# Substitutions in a nanobody designed against leucyl/phenylalanyl-tRNA--protein transferase

The target is leucyl/phenylalanyl-tRNA--protein transferase from Paracoccaceae.

Target sequence: APLARLYAQLHRAGHAHAVDVRYDGAFAGGIFGVTLGAAFFGESMMSARTNGSKMALLWISSHLARCGFTLFDTQFLTPHLQRMGGLEIPRADYRLMLADALSRRADLSSHPLPTAGQLWQEITQTS

Starting nanobody, numbered sequentially along the chain: DVQLQASGGGSVQAGGSLRLSCVASQNILEFNFLGWYRQVPGSQRERVALINGDKLYYAGSVEGRFTISRDNAKNSIYLQMNNLKPEDSAVYYCRAFTIFDYWGQGTQVTVSS

Computed backbone of the complex, before any changes:
């Protein structure tokens, strides 16, 4: 099944983190960033297959939420994400969200990455 | 997934009051921010009021006239709007967010002179 061929791995070096998505063992895409408080600052993405970086984005977003993160800052990852992300957060809201996130603690190691099946279940649940 | 259902809009004369309600499909304590935003045609949505934990934030144009509140047991967010002015006319949207962002469908408020 397609989900059995798809998995992700988390790599850590201090506050720096990367999520690599693999399909049949081959690198499909990834996202790299740093954490501070309960914020994750996305710094770069790469894609080796169509939609590889989008899968990495979905994976890290789910994982951040599970680990109690409250802000995913993607400003260094766009312009490619601008139309997809719907980043029309007013600037005043961003500053409040950042201040809130920096006042909290969260750790990407506090939970395992979701499996492809868990991620699929989240995506297909009725909003 | 989270659904937000906004209601309570309507037409009112200047100086009047309305109370907007927004019911969430899940526990609102799971969100770091709860708020009300408004939009007139041709403009961006603007923040009207926001709850972040114990902190309340209001747009300057509504401070002293509007009150945001919540009822955790009913998974509901409210906006009490007093001394309404024609410039308050807009579609009002409730919003609940943390890392993910959820919006209600909107409810129209129309204030006549």
């Amino acid at each position: 099944a397609p989900l059995a061929r798809l998995y992700a791995q988390l790599h850590r070096a201090g506050h720096a983190h990367a999520v690599d998505v693999r399909y049949d063992g081959a690198f499909a895409g990834g996202i790299f960033g740093v954490t501070l408080g309960a914020a994750f600052f996305g710094e770069s993405m790469m894609s080796a297959r169509t939609n590889g970086s989008k899968m990495a984005l979905l994976w890290i977003s789910s994982h951040l939420a599970r680990c109690g993160f409250t802000l995913f800052d993607t400003q260094f990852l766009t312009p490619h994400l601008q139309r997809m992300g719907g980043l029309e957060i007013p600037r005043a809201d961003y500053r409040l969200m950042l201040a809130d996130a920096l006042s909290r603690r969260a750790d990407l190691s506090s939970h395992p990455l979701p499996t492809a099946g868990q991620l699929w279940q989240e995506i297909t649940q009725t909003s | 997934d989270v659904q937000l259902q906004a209601s309570g809009g309507g037409s009112v004369q200047a100086g009047g009051s309305l109370r907007l309600s927004c019911v969430a499909s899940q526990n609102i304590l799971e969100f770091n921010f709860l708020g009300w935003y408004r939009q007139v045609p041709g403009s961006q949505r603007e923040r009207v009021a926001l709850i972040n934990g114990d902190k309340l934030y209001y747009a300057g144009s509504v401070e002293g006239r509007f009150t945001i509140s919540r009822d955790n047991a009913k998974n509901s967010i409210y906006l009490q709007m007093n001394n309404l002015k024609p410039e308050d006319s807009a579609v009002y949207y409730c919003r609940a967010f943390t890392i993910f962002d959820y919006w209600g469908q909107g409810t129209q408020v129309t204030v006549s002179s």

All structures and binding effects described here are computed predictions, not measurements.

## Design 1: F33L

Following F33L, the complex is predicted to be far less stable. In the starting binder, F33 of CDR1 rests against target L96, M97 and D100; with leucine, the nanobody cannot be placed reliably. Leucine is still hydrophobic, so the missing ingredient is probably the ring's broad, flat face. The starting design remains the incumbent.

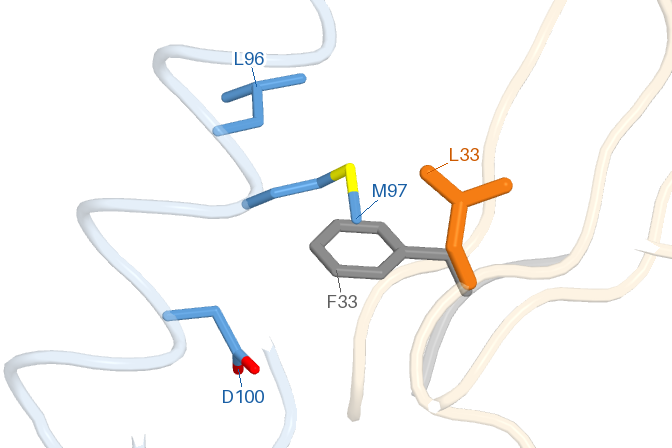
F33L overlaid on the earlier pose, with the old side chain gray, the new one orange, and target L96, M97 and D100 blue. These views use one predicted model apiece and draw its polar contacts as dashes; the text goes by what most predictions agree on, which may be fewer bonds.

## Design 2: Y57I+F100L

If Y57I+F100L were made, binding would probably be compromised. In CDR2, isoleucine keeps the tyrosine's contact with target L96. In CDR3, F100 lies against target S61 and A65, whereas leucine finds no lasting partner. That loss is a plausible cause, although this pair cannot separate the two effects. Neither substitution is kept.

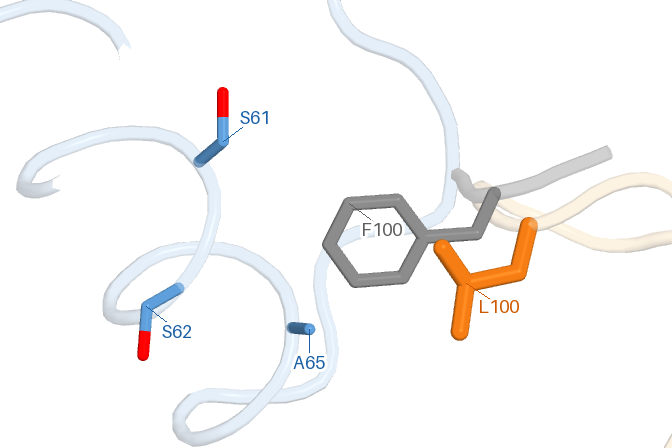
F100L with target S61, S62 and A65.

## Design 3: N32T

Within the binder, N32T increases predicted affinity. The asparagine touches target T70 and hydrogen-bonds to target D100; threonine retains only the T70 contact. Meanwhile, binder I99 trades target A65 for F69. A lost hydrogen bond does not explain a gain, but the β-branched threonine may fit more snugly or steady CDR1. This design becomes the incumbent.

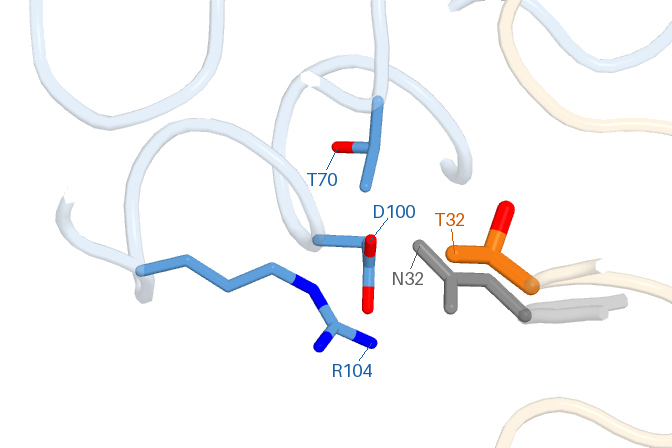
N32T with target T70, D100 and R104.

## Design 4: D101S

Following D101S, the modelled complex is about as stable as the incumbent's. The CDR3 aspartate has no persistent target contact. With serine, the backbone hydrogen-bonds to that of target G86, and binder F100 reaches target L87. These additions bring no clear advantage, and the incumbent stands.

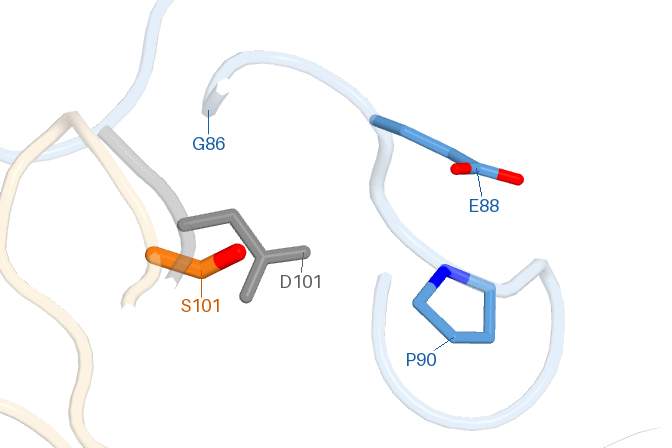
D101S with target G86, E88 and P90.

## Design 5: F100L

If F100L alone were made in the incumbent, binding would probably weaken. The phenylalanine meets target S61 on a helix, while leucine holds no steady contact, perhaps because it lacks the ring's reach. This supports the idea that F100L contributes to the loss in design 2. Phenylalanine stays.

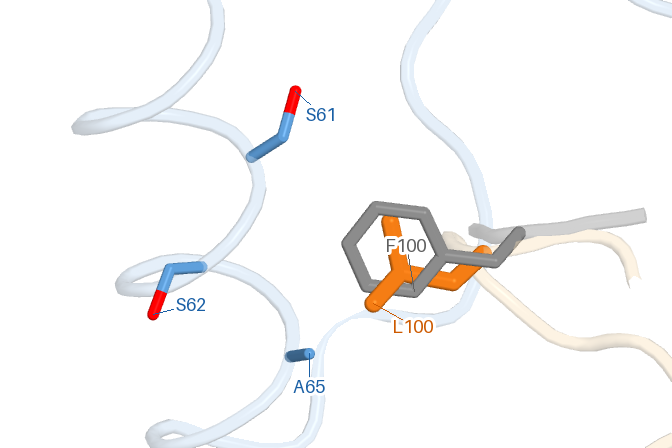
F100L beside target S61, S62 and A65.

## Design 6: T32S

T32S sharply decreases the binder's predicted affinity. Threonine sits against target T70, and the serine variant has no dependable docking arrangement. Serine preserves the hydroxyl but lacks the methyl group, suggesting that threonine contributes through packing or by restricting the loop's motion. The incumbent keeps T32.

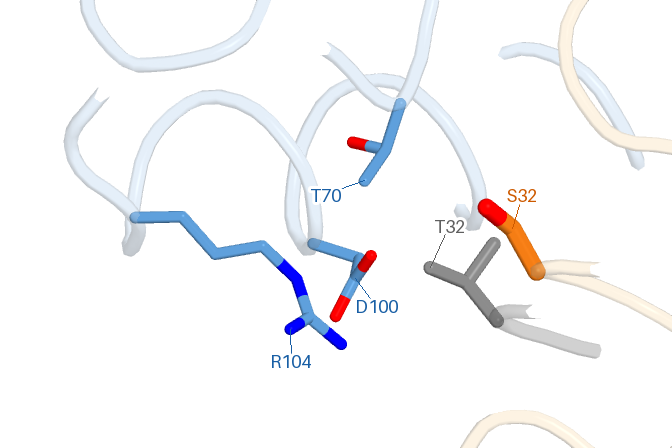
T32S with target T70, D100 and R104.

## Design 7: N52L

Following N52L, the computed complex is much less stable. In CDR2, N52 hydrogen-bonds to target D100; leucine instead presses against target L96 and D100. Binder F33 loses those same two residues and moves to target D93, while binder I99 exchanges target T70 for S61 and A65.

Leucine probably costs twice, covering a carboxylate without offering a hydrogen bond and displacing the neighbouring ring. It is not retained.

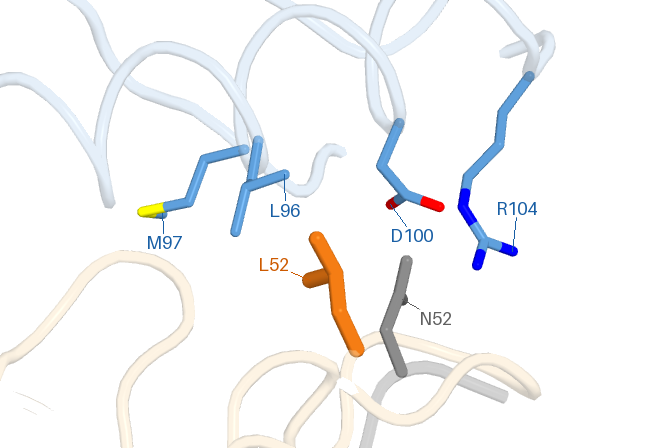
N52L with target L96, M97, D100 and R104.

## Design 8: L50T

If L50T were made, binding would probably be severely compromised. L50 of CDR2 only grazes target L96, yet the threonine variant yields no convincing bound structure. So slight a contact does not explain the loss. Leucine may support neighbouring binder side chains in a way that a smaller, polar residue cannot. The incumbent is unchanged.

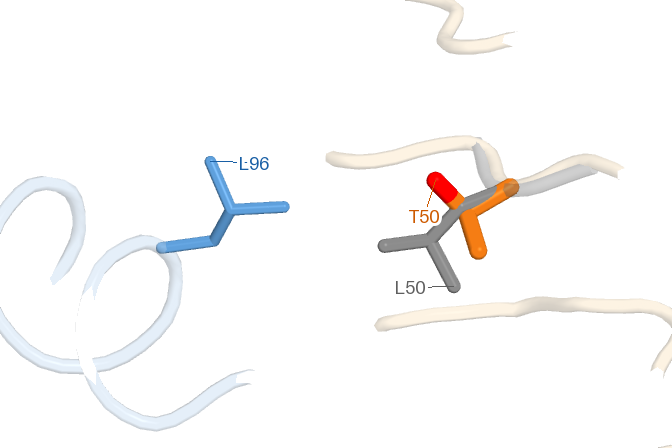
L50T overlaid on the earlier pose, with target L96.

## Design 9: Q26R

Q26R leaves predicted affinity essentially unaltered. Neither glutamine nor arginine at this CDR1 position engages the target consistently, so the added positive charge appears to have no partner. The substitution is not carried forward.

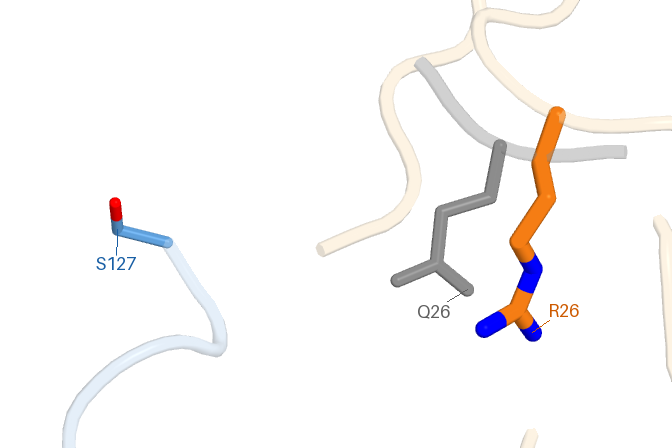
Q26R with target S127.

## Design 10: F33W

Following F33W, the complex is predicted to be less stable. Tryptophan covers target L96, M97 and D100 as phenylalanine does, and binder I99 adds contacts with target S61 and A65. The contacts alone do not account for the decline. The penalty is milder than with leucine, which suggests a site suited to an aromatic ring of phenylalanine's size. The incumbent keeps F33.

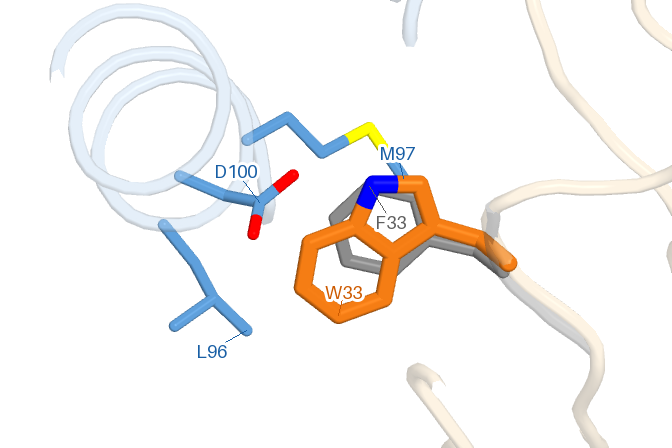
F33W with target L96, M97 and D100.

## Design 11: F33P+R95N

If F33P+R95N were made, binding would probably suffer greatly. The incumbent sets F33 against target L96, M97 and D100, and its R95 forms a salt bridge with target D93. The variant has no trustworthy placement. Proline removes the ring and constrains the backbone, while asparagine removes the charge; their separate costs are unknown. Both are discarded.

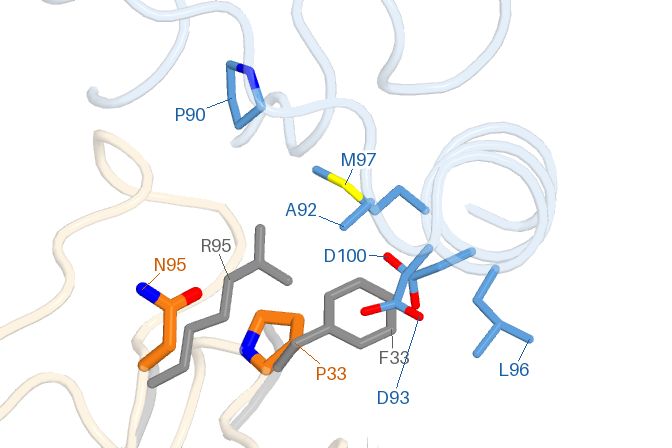
F33P+R95N overlaid on the earlier pose, with target P90, A92, D93, L96, M97 and D100.

## Design 12: R95L+I99L

Within CDR3, R95L+I99L increases predicted affinity. The salt bridge from R95 to target D93 disappears, and L95 merely brushes target M97. Binder I99 contacts target L64, F69, T70, L71 and F72; L99 packs against the first four plus A65, and forms backbone-to-backbone hydrogen bonds with T70 and F72. The nanobody also shifts, bringing its Y37 against target P90 and its F97 against target L71 and I89.

Backbone pairing and wider hydrophobic packing plausibly outweigh the lost salt bridge, but neither substitution can be credited alone. Both join N32T in the new incumbent.

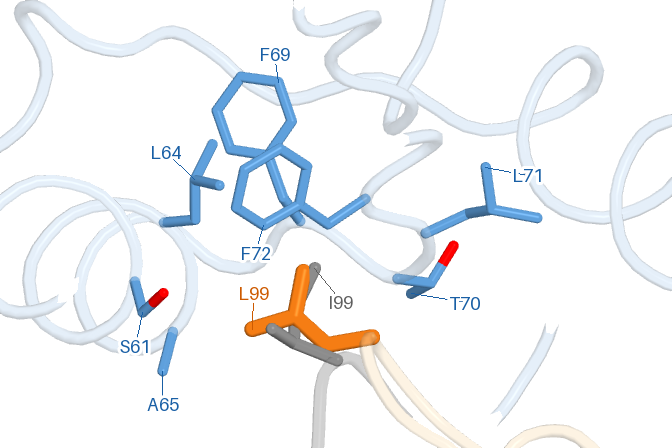
I99L with target S61, L64, A65, F69, T70, L71 and F72.

## Design 13: T32E+F97L

Following T32E+F97L, the modelled complex is far less stable. Binder T32 touches target T70, and binder F97 spans target L71, I89 and M97; with both replaced, the bound orientation is uncertain. Glutamate could be repelled by target D100, and leucine could underfill the hydrophobic patch. Either may be responsible, and the incumbent stands.

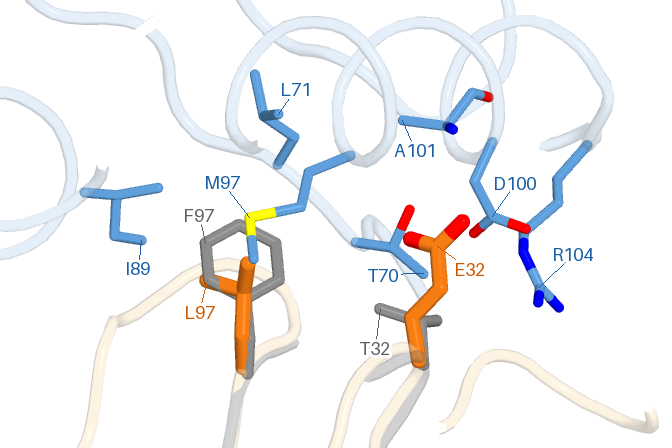
T32E+F97L overlaid on the earlier pose, with target T70, L71, I89, M97, D100, A101 and R104.

## Design 14: F100D

If F100D were made, binding would probably be impaired. Binder F100 now lies against target S61 and F72, whereas aspartate only skims target L87. Binder D101 gains contact with L87 and a hydrogen bond to the backbone of target E88. However, binder L99 loses its backbone bond to target F72, and binder W103 leaves target I89. The ring seems to help seat the surrounding loop, and it stays.

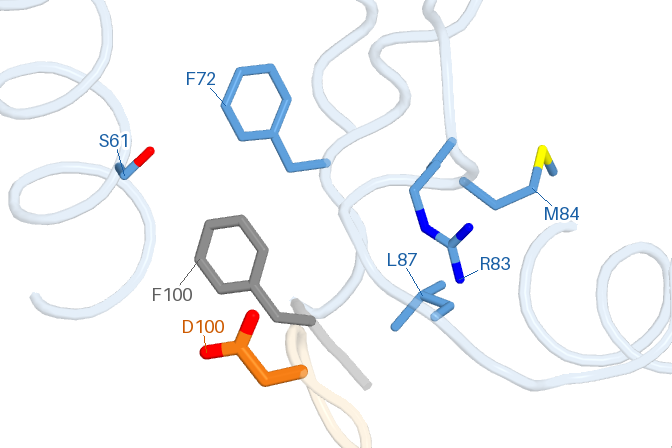
F100D with target S61, F72, R83, M84 and L87.

## Design 15: T32E+F33M

T32E+F33M greatly decreases expected affinity. The incumbent's T32 meets target T70 and its F33 covers target L96, M97 and D100, but the variant cannot be positioned with confidence. T32E is common to this design and design 13, which makes it suspect. It is not isolated, though, and exchanging a rigid ring for flexible methionine could also be costly. Neither is kept.

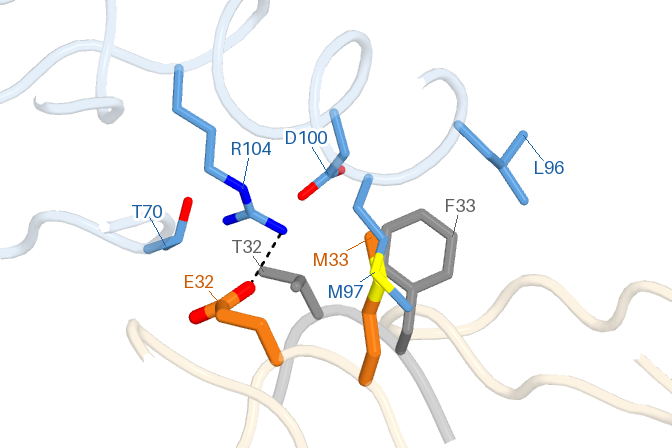
T32E+F33M with target T70, L96, M97, D100 and R104.

## Design 16: D101S

Following D101S in the current incumbent, the complex is predicted to be more stable. The aspartate rests on target I89. Serine instead hydrogen-bonds to the backbone of target M84 and G85, using both its own backbone and its hydroxyl. Binder F100 moves from target S61 to M84.

A small, neutral hydrogen-bond donor probably suits this stretch of backbone better than a carboxylate. The same substitution makes little difference in design 4, so its benefit appears to depend on the shift that accompanies R95L+I99L. This design becomes the incumbent.

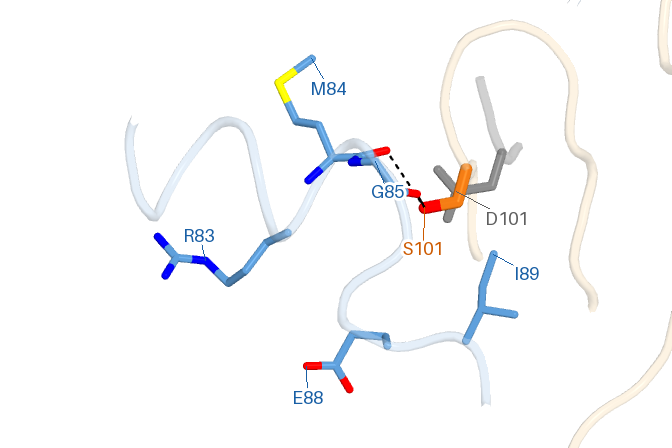
D101S with target R83, M84, G85, E88 and I89.

## Design 17: T32Y+F100Q

If T32Y+F100Q were made, binding would probably be weaker. Tyrosine preserves threonine's contact with target T70 and adds target R104, but glutamine gives up the phenylalanine's hold on target F72 and M84. Hydrogen bonds also vanish between binder N52 and target D100, and between binder S101 and target M84. The result fits the other replacements of F100, although the bulky tyrosine may contribute too. The incumbent is retained.

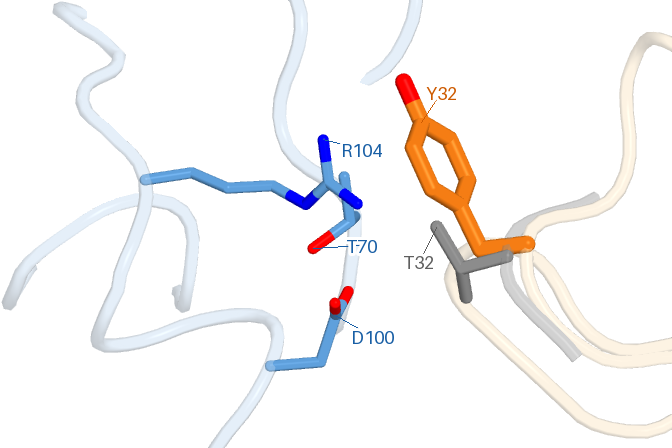
T32Y with target T70, D100 and R104.

## Design 18: N52H+L99I

N52H+L99I does not appreciably alter predicted affinity. Histidine maintains the asparagine's hydrogen bond to target D100 and also packs against it. Isoleucine keeps both backbone bonds to target T70 and F72 and most of leucine's packing, losing target L71, while binder F100 regains target S61. The main interactions survive, which probably explains the tie, though opposing effects could cancel. The incumbent stands.

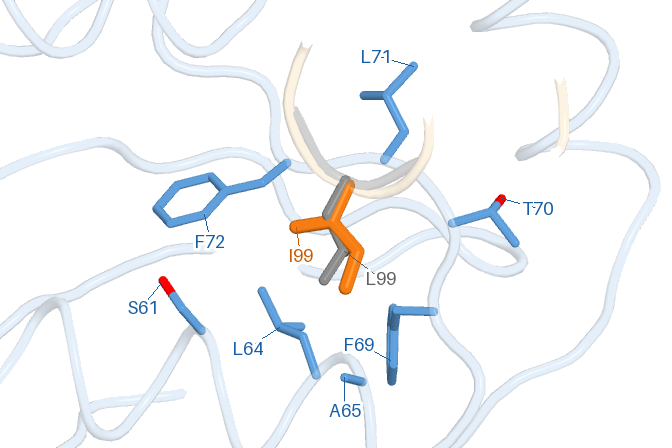
L99I with target S61, L64, A65, F69, T70, L71 and F72.

## What the predictions favor

The best overall is design 16, carrying N32T+R95L+I99L+D101S. It is predicted to bind far better than the starting nanobody, and its interface is modelled with confidence.

Final sequence: DVQLQASGGGSVQAGGSLRLSCVASQNILEFTFLGWYRQVPGSQRERVALINGDKLYYAGSVEGRFTISRDNAKNSIYLQMNNLKPEDSAVYYCLAFTLFSYWGQGTQVTVSS

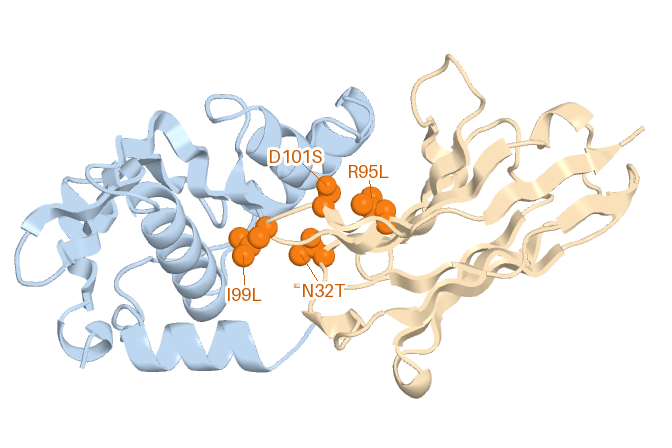
The whole final complex, with the target pale blue, the binder pale orange and the side chains that differ from the start as orange spheres.

Against the target helix bearing D93, L96, M97 and D100, the predictions favor phenylalanine at binder position 33, leucine at 50 and a hydrogen-bond donor at 52, either asparagine or possibly histidine. Binder Y37 and R47 supply polar partners for target D93, although neither is varied here. Threonine is preferred at binder position 32, beside target T70.

In CDR3, they favor hydrophobic packing combined with backbone hydrogen bonds. Binder F97 covers target L71, I89 and M97, while binder F100 lies against target F72 and M84. A branched aliphatic residue at binder position 99 packs around target L64 and F69 and pairs with the backbone of target T70 and F72. Leucine at binder position 95 is favored only as part of a pair, R95L+I99L. With that pair in place, serine at 101 suits the backbone of target M84 and G85.

The predictions argue against replacing binder F33 or F100, trimming T32 to serine or L50 to threonine, and putting leucine at 52, where the target offers a carboxylate. Glutamate or tyrosine at binder position 32 and leucine at 97 also look unfavorable, though that evidence comes only from paired substitutions.